The target is a phage associated protein from Neisseriaceae.

Target sequence: MHTFDLTWGLPHNGRTCRRAVLRPLTIGGELAAIAEIDELPPLADDAAASAQTERGVRETLIYWSHQISIEGVPPDVLTADYLMDNLVSEDYKQILGEMAILVKKSTAASDGHAPDETAAQAETGA

Starting nanobody, numbered sequentially along the chain: QVQLVESGGGLVQPGRSLRLSCAASGYIVSLYTLAWYRQAPGKQRELVASISIRGKTYYADSVKGRFTISRDNGKNTVYLQMNSLKPEDTAVYYCNVGGLDYWGQGTQVTVSS

In silico complex, binder last:
Amino acid sequence: MHTFDLTWGLPHNGRTCRRAVLRPLTIGGELAAIAEIDELPPLADDAAASAQTERGVRETLIYWSHQISIEGVPPDVLTADYLMDNLVSEDYKQILGEMAILVKKSTAASDGHAPDETAAQAETGA
Amino acid sequence: QVQLVESGGGLVQPGRSLRLSCAASGYIVSLYTLAWYRQAPGKQRELVASISIRGKTYYADSVKGRFTISRDNGKNTVYLQMNSLKPEDTAVYYCNVGGLDYWGQGTQVTVSS
């Protein structure tokens, strides 16, 4: 998993919540996201570019709602609609980048190296 | 960290074809809607084609039947096959992941006799 702080953060109960945790998508989370996407109204073949962009973002947020937790925001509040209304575009872009770090951690672990979470100096990222 | 690298642009005559590629590093492109946009001089950037997480495609009316978007999740790459090119297709073409203001550097396509 991967932990970071959102730049702008998300509002809940009058507070700004910034501490985020990203997790790999579970099979259960993937199936839930697929079901949620299946319930979206179909886009017309001639839908405007803005509608197509919104749909792409909405699908991403549906997947993220099953991968992100935010300290101070209950899981049942952290929905695609909540994110659509409250996640600013700078933080959306930040999460795109932080997901890459999560993948890198998984790739490094799968190379068969013993985990060394604290003793190594700056390791070659990439 | 995240990098999008477009390639495959160039100068071609009308009626010819080009294939654009966009290689993404550090992302799982299968988790996002992927898109190609283009911007001609003096015009706003416009959506050309998109492919949803589950593979559903959309095309601008001006390119339907001529352009095909596809994805290779194993190579973490999105493609745009552009057939029957017209001078009106001249633009910088941009790859997009996730649908908002996250862009590659762009690749120039020029269709001219």

All structures and binding outcomes here were computed, and none has been checked by experiment.

## Mutant 1: I53->L

I53->L yielded a binder predicted to grip the target less firmly than its parent, the starting design. In CDR2, I53 had rested against target E59 and Y63, whereas with leucine the complex could not be modelled reliably. The side chains differ only in branching, so shape may have mattered. Isoleucine stayed.

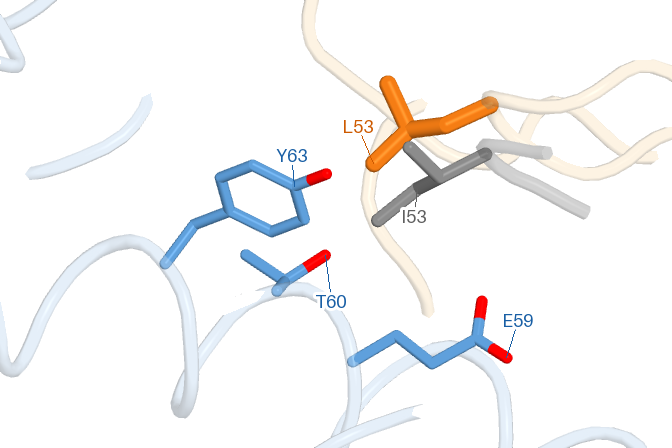
I53->L, with the old side chain in gray, the new one in orange, and target E59, T60 and Y63 in blue. Only one of the repeated predictions is pictured each time, with dashes for its possible hydrogen bonds; the discussion ignores those that don't recur across predictions.

## Mutant 2: R54->F/Y58->R

For R54->F/Y58->R, predicted affinity fell, and the pair was dropped. In the parent's CDR2, R54 formed a salt bridge with target D38, and Y58 lay against target L43 and Q52. The mutant gave no dependable pose. Phenylalanine cannot pair with a carboxylate, which offered an explanation, but this mutant did not separate the swaps.

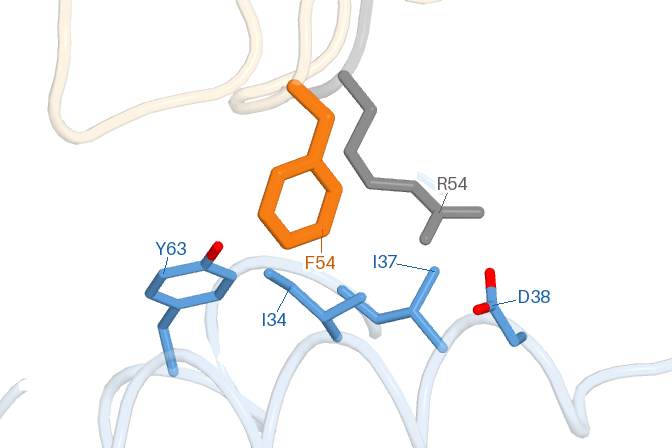
R54->F beside target I34, I37, D38 and Y63.

## Mutant 3: G99->I

Introduced into CDR3, G99->I was neutral for predicted binding and was not kept. Glycine had grazed target T53, V57 and Y92, and isoleucine only grazed T53, V57 and S89. The binder shifted, losing hydrogen bonds from its Y37 to target T53 and its G98 backbone to target Y92, plus its L47 contact with target Q52. The contacts did not explain why those losses cost so little.

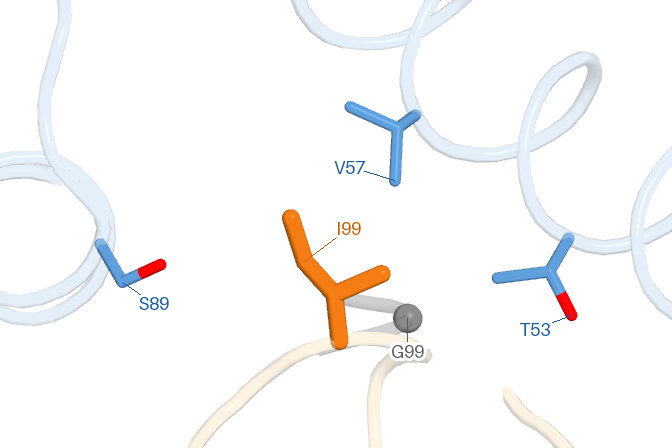
G99->I near target T53, V57 and S89, with the old binder laid onto the new pose.

## Mutant 4: Y58->R

Y58->R alone gave a binder expected to hold the target more firmly, and it became the parent. Arginine preserved tyrosine's packing against target L43 and Q52, reached D45, and hydrogen-bonded to the backbone of L43 and A44. Nearby, binder S50 gained a hydrogen bond to target Q52, and binder K56 a salt bridge to target D45. A long, cationic donor seemed well suited to this acidic loop, which also cast suspicion on R54->F in mutant 2.

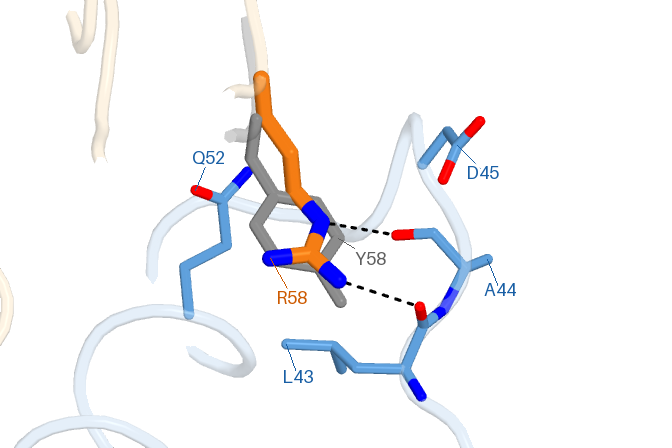
Y58->R with target L43, A44, D45 and Q52.

## Mutant 5: R54->H

With R54->H, computed affinity dropped steeply, so arginine stayed. The parent's salt bridge to target D38 had no clear successor, since the mutant could not be placed with confidence. Histidine is shorter and mostly uncharged at neutral pH, and probably made a poor partner for that aspartate.

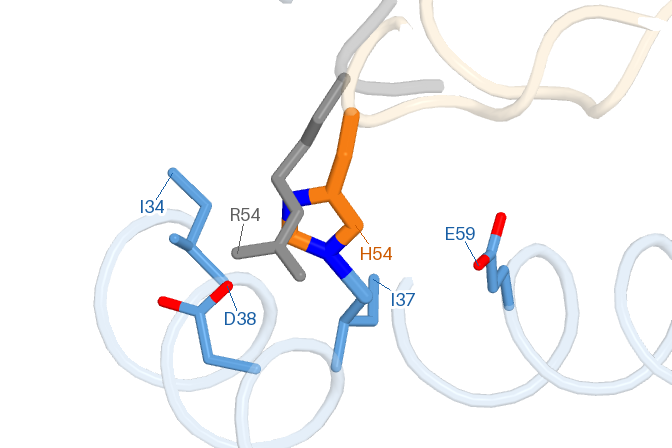
R54->H near target I34, I37, D38 and E59.

## Mutant 6: K56->Y

In CDR2, K56->Y was a major setback for predicted binding and was discarded. Lysine had paired with target D45, while the tyrosine mutant produced no trustworthy complex. Either the missing charge or the bulky ring could have been responsible.

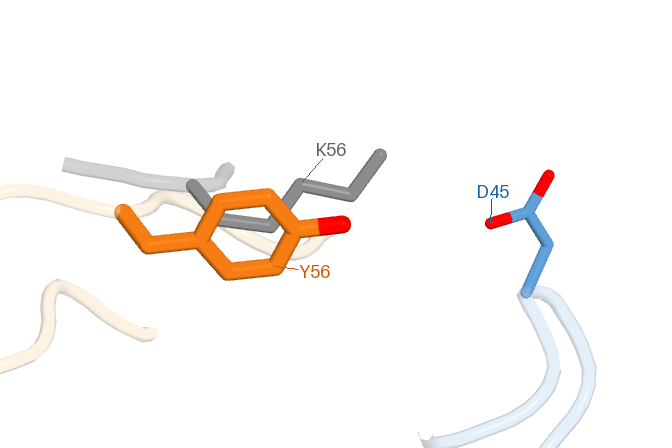
K56->Y beside target D45.

## Mutant 7: I53->R

I53->R yielded a binder predicted to grip far more firmly, and it became the parent, with R58 retained. Arginine kept isoleucine's contact with target Y63 but not with E59, and neighboring binder R54 gained packing against target I34. These modest changes did not fully explain so large a gain. A guanidinium group may suit an aromatic ring in acidic surroundings, though no new salt bridge appeared.

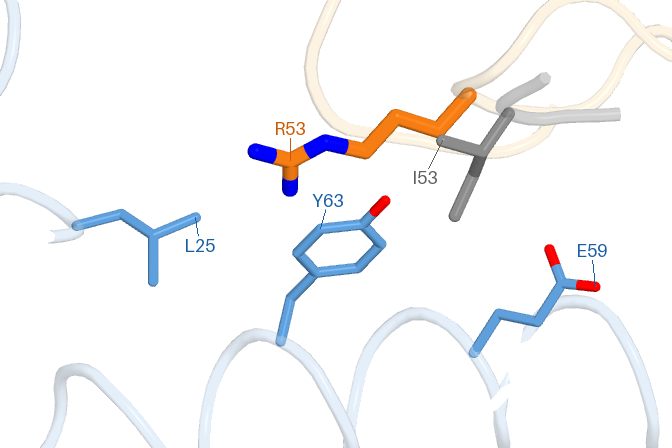
I53->R with target L25, E59 and Y63.

## Mutant 8: R53->K/Y102->D

For R53->K/Y102->D, modelled affinity fell sharply, and the parent stood. Lysine still lay against target Y63, as arginine had. In CDR3, Y102 had covered target K93 and L96, whereas aspartate only brushed K93. Losing the guanidinium, the aromatic packing or both could have caused the decline.

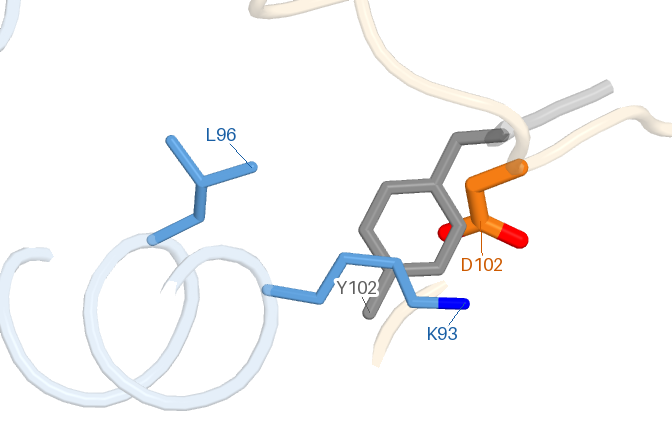
Y102->D near target K93 and L96.

## Mutant 9: G26->Y/L31->V

Introduced into CDR1, G26->Y/L31->V badly set back predicted binding, and neither swap was kept. Tyrosine packed against target A100 and K104, where glycine had skimmed L96, G97 and A100. Valine lost leucine's light touch on target M99 and V103. The binder moved, and its Y27, I28 and S50 lost their respective interactions with target L96, V103 and Q52. The new packing apparently could not offset that displacement.

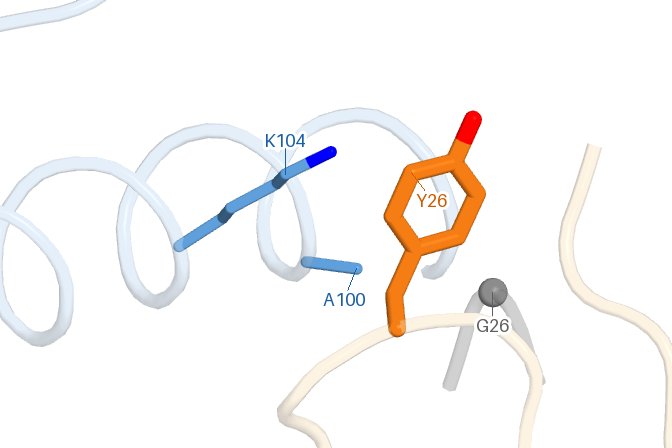
G26->Y beside target A100 and K104.

## Mutant 10: Y32->F/S50->Q

Y32->F/S50->Q produced a much weaker predicted grip and was set aside. In CDR1, phenylalanine retained tyrosine's contacts with target T60, W64 and L96 and added M99. In CDR2, glutamine replaced serine's hydrogen bond to target Q52 with one to that residue's backbone. However, binder Y27 and L47 lost packing against target L96 and A49, and binder K56 lost its bridge to target D45. Either swap may have disturbed the wider fit.

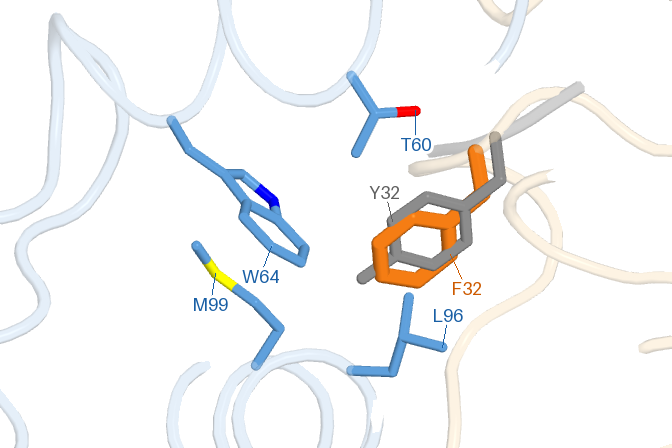
Y32->F among target T60, W64, L96 and M99.

## Mutant 11: R54->G

For R54->G, predicted affinity fell, and arginine was retained. Glycine made no lasting contact, giving up both the packing against target I34 and the salt bridge to D38. This suggested that the arginine side chain itself contributed to the interface.

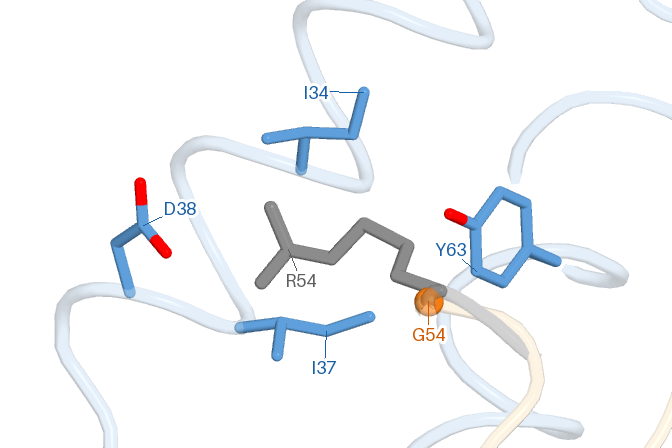
R54->G near target I34, I37, D38 and Y63.

## Mutant 12: R54->Y

R54->Y was a severe setback for modelled binding and was rejected. Tyrosine kept the contact with target I34 but not the bridge to D38. In a shifted pose, binder T33 gained a hydrogen bond to target E59, while binder L47, S50 and K56 lost their interactions with target A49, Q52 and D45. A ring here seemed more disruptive than no side chain at all.

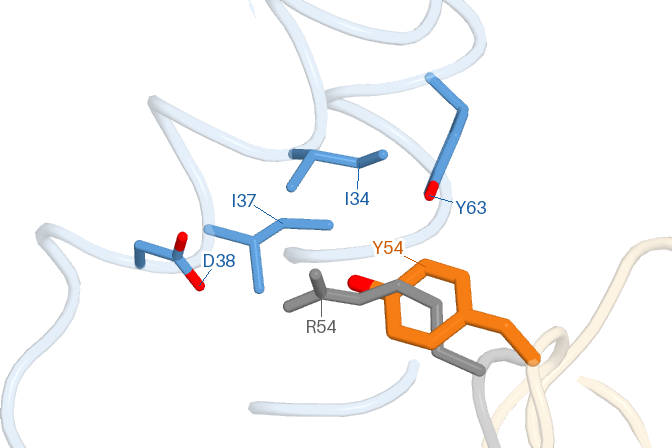
R54->Y with target I34, I37, D38 and Y63.

## Mutant 13: R58->N/L100->G

R58->N/L100->G gave a binder expected to hold far less firmly, leaving the parent unchanged. Arginine had bonded to the target's L43 backbone and packed against L43, D45 and Q52, but asparagine scarcely reached Q52. In CDR3, leucine's packing against target V57 and Y92 dwindled to a glancing contact with Y92. Binder S50 and K56 also lost their links to target Q52 and D45. Both truncations plausibly contributed.

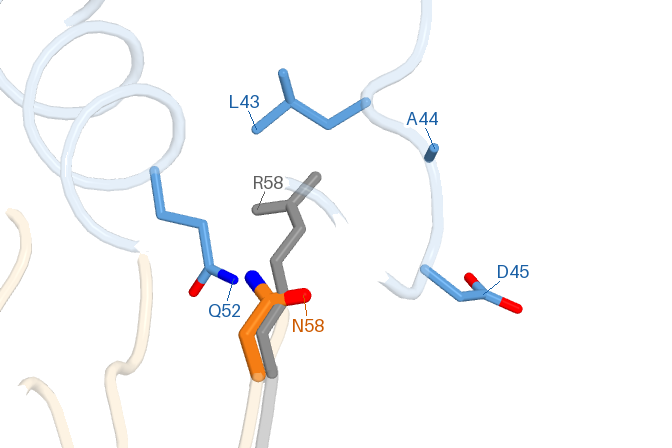
R58->N beside target L43, A44, D45 and Q52.

## Mutant 14: S50->T/G98->Y

With S50->T/G98->Y, computed affinity declined, and the pair was dropped. Threonine lost serine's hydrogen bond to target Q52. In CDR3, tyrosine kept glycine's backbone bond to target Y92 and added packing against Q52, T53 and G56. Binder L100 gained contact with target K93 and L96, and binder R58 traded packing on target D45 for a bond to the A44 backbone. Binder Y37 and K56 lost their links to target T53 and D45, so polar losses may have outweighed the added packing.

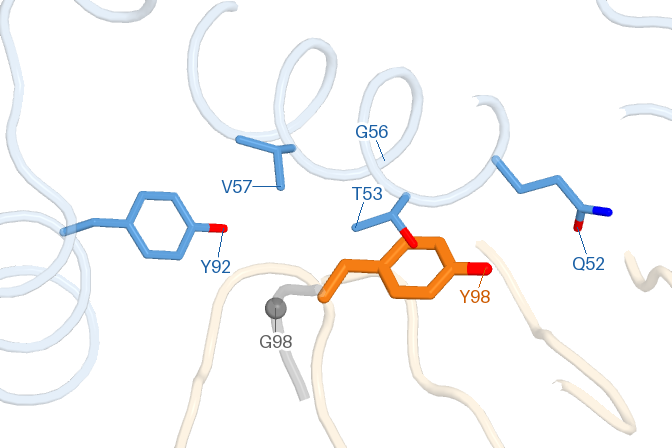
G98->Y among target Q52, T53, G56, V57 and Y92.

## Mutant 15: Y27->F/T33->I

Introduced into CDR1, Y27->F/T33->I was a large setback for predicted binding and was not adopted. Phenylalanine met target L96 as tyrosine had, and isoleucine packed against target G56, where threonine had grazed G56 and E59. Binder V2 gained contact with target K93, but binder S50 and R58 lost their hold on target Q52, and binder K56 its bridge to target D45. That loosening of CDR2 was a plausible cause, attributable to neither swap alone.

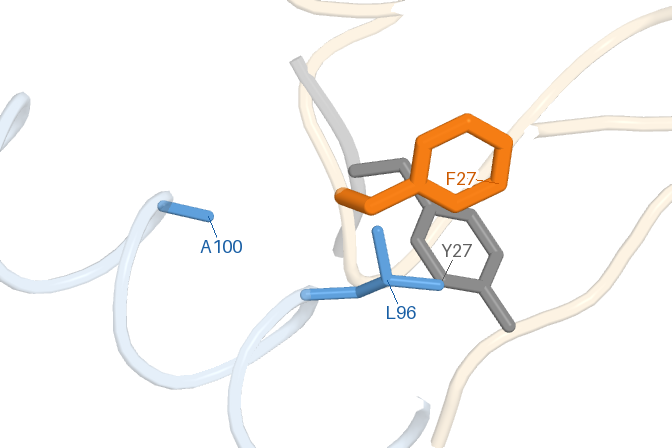
Y27->F near target L96 and A100.

## Mutant 16: L100->D

L100->D yielded a binder predicted to grip far less firmly, so leucine stayed. Leucine had nestled against target V57 and Y92, whereas aspartate lay against K93 and L96. Binder D101 gained a salt bridge to target K93, but this apparently could not repay the loss of nonpolar packing.

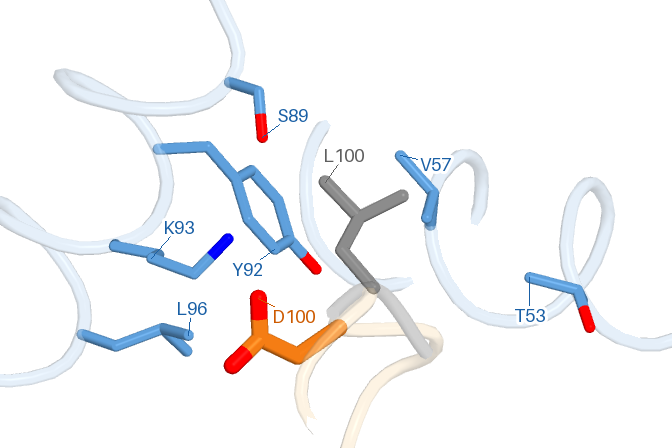
L100->D with target T53, V57, S89, Y92, K93 and L96.

## Mutant 17: T33->Y/Y102->E

For T33->Y/Y102->E, predicted affinity rose, and both swaps entered the parent. Where threonine had skimmed target G56 and E59, tyrosine packed against Q52 and G56. Glutamate gave up the old ring's packing against target K93 and L96, remaining just within reach of K93. Binder R58 regained its bond to the target's A44 backbone. A helical glycine leaves room for a ring, making binder Y33 an attractive explanation, but neither swap was tested alone.

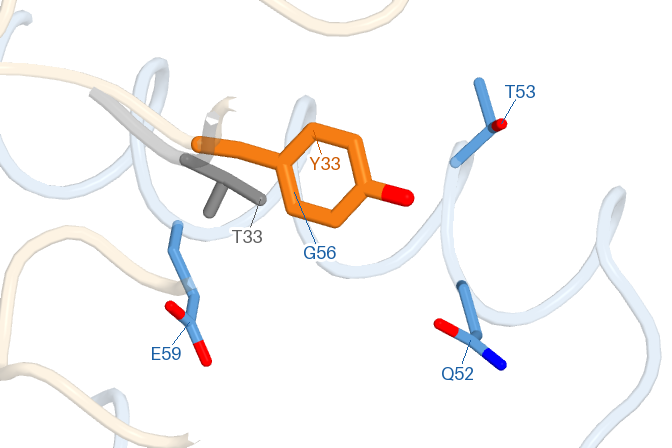
T33->Y beside target Q52, T53, G56 and E59.

## Mutant 18: I28->M

In CDR1, I28->M made no appreciable difference to modelled binding, and isoleucine remained. Both side chains lay against target A100 and V103, suggesting that this hydrophobic patch accepted either shape.

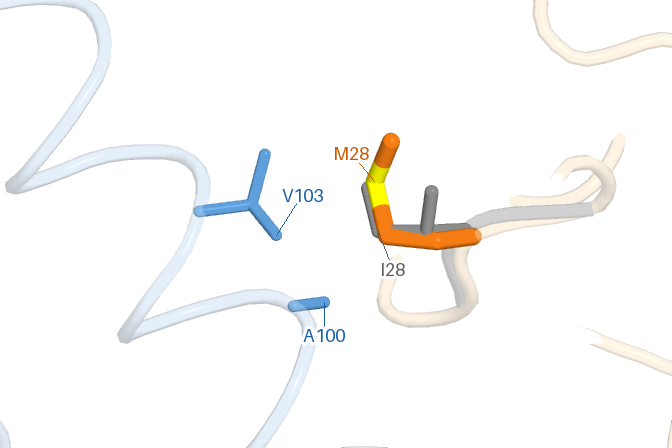
I28->M near target A100 and V103.

## Mutant 19: G99->P/D101->F

G99->P/D101->F gave a binder expected to grip about as firmly as the parent, and it was not carried forward. In CDR3, proline lost glycine's faint contacts with target T53 and V57. Phenylalanine exchanged aspartate's backbone hydrogen bond to target K93 for packing against K93 and L96, and binder V2 also reached target L96. These gains perhaps balanced the lost bonds from binder Y37 and G98 to target T53 and Y92, and the lost contact of binder L100 with target V57.

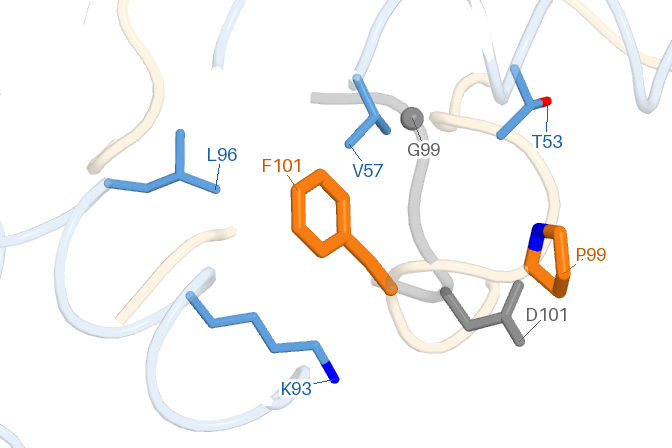
G99->P/D101->F with target T53, V57, K93 and L96.

## The final design

The best design was mutant 17, carrying T33->Y/I53->R/Y58->R/Y102->E. Its interface was confidently modelled, and its predicted binding was far better than the starting nanobody's.

Final sequence: QVQLVESGGGLVQPGRSLRLSCAASGYIVSLYYLAWYRQAPGKQRELVASISRRGKTRYADSVKGRFTISRDNGKNTVYLQMNSLKPEDTAVYYCNVGGLDEWGQGTQVTVSS

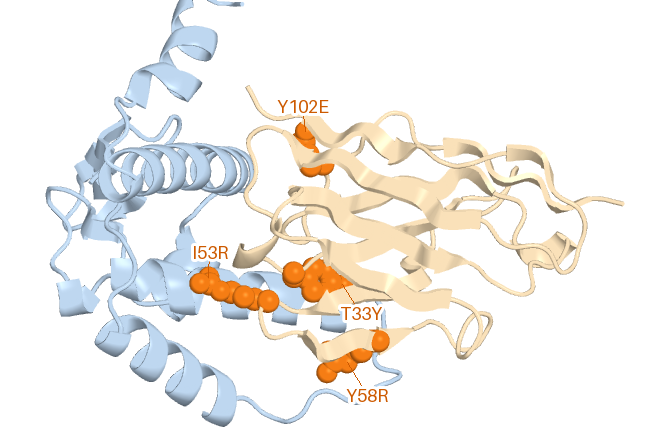
The whole final complex, with the target pale blue, the binder pale orange, and side chains that differ from the start as orange spheres.

## What this target wants

The predictions favored long, positively charged side chains in CDR2: binder R53 against target Y63, R54 paired with target D38, K56 paired with target D45, and R58 bonded to the backbone of target L43 and A44. The small binder S50 accompanied them, hydrogen-bonding to target Q52.

Elsewhere, the favored design covered the target's helices with aromatic and aliphatic groups. Binder Y27 and Y32 met target L96, binder L100 met target V57 and Y92, and isoleucine or methionine served at binder position 28. Binder Y33 over target G56 was favored together with binder E102. From the framework, Y37 bonded to target T53, and L47 lay against target A49 and Q52.

The predictions argued against rings or glycine at binder position 54, leucine at 53, tyrosine at 56 and aspartate at 100. Extra bulk at 99 brought no benefit, and new packing was generally a poor trade when it came with the loss of CDR2's links to target Q52 and D45.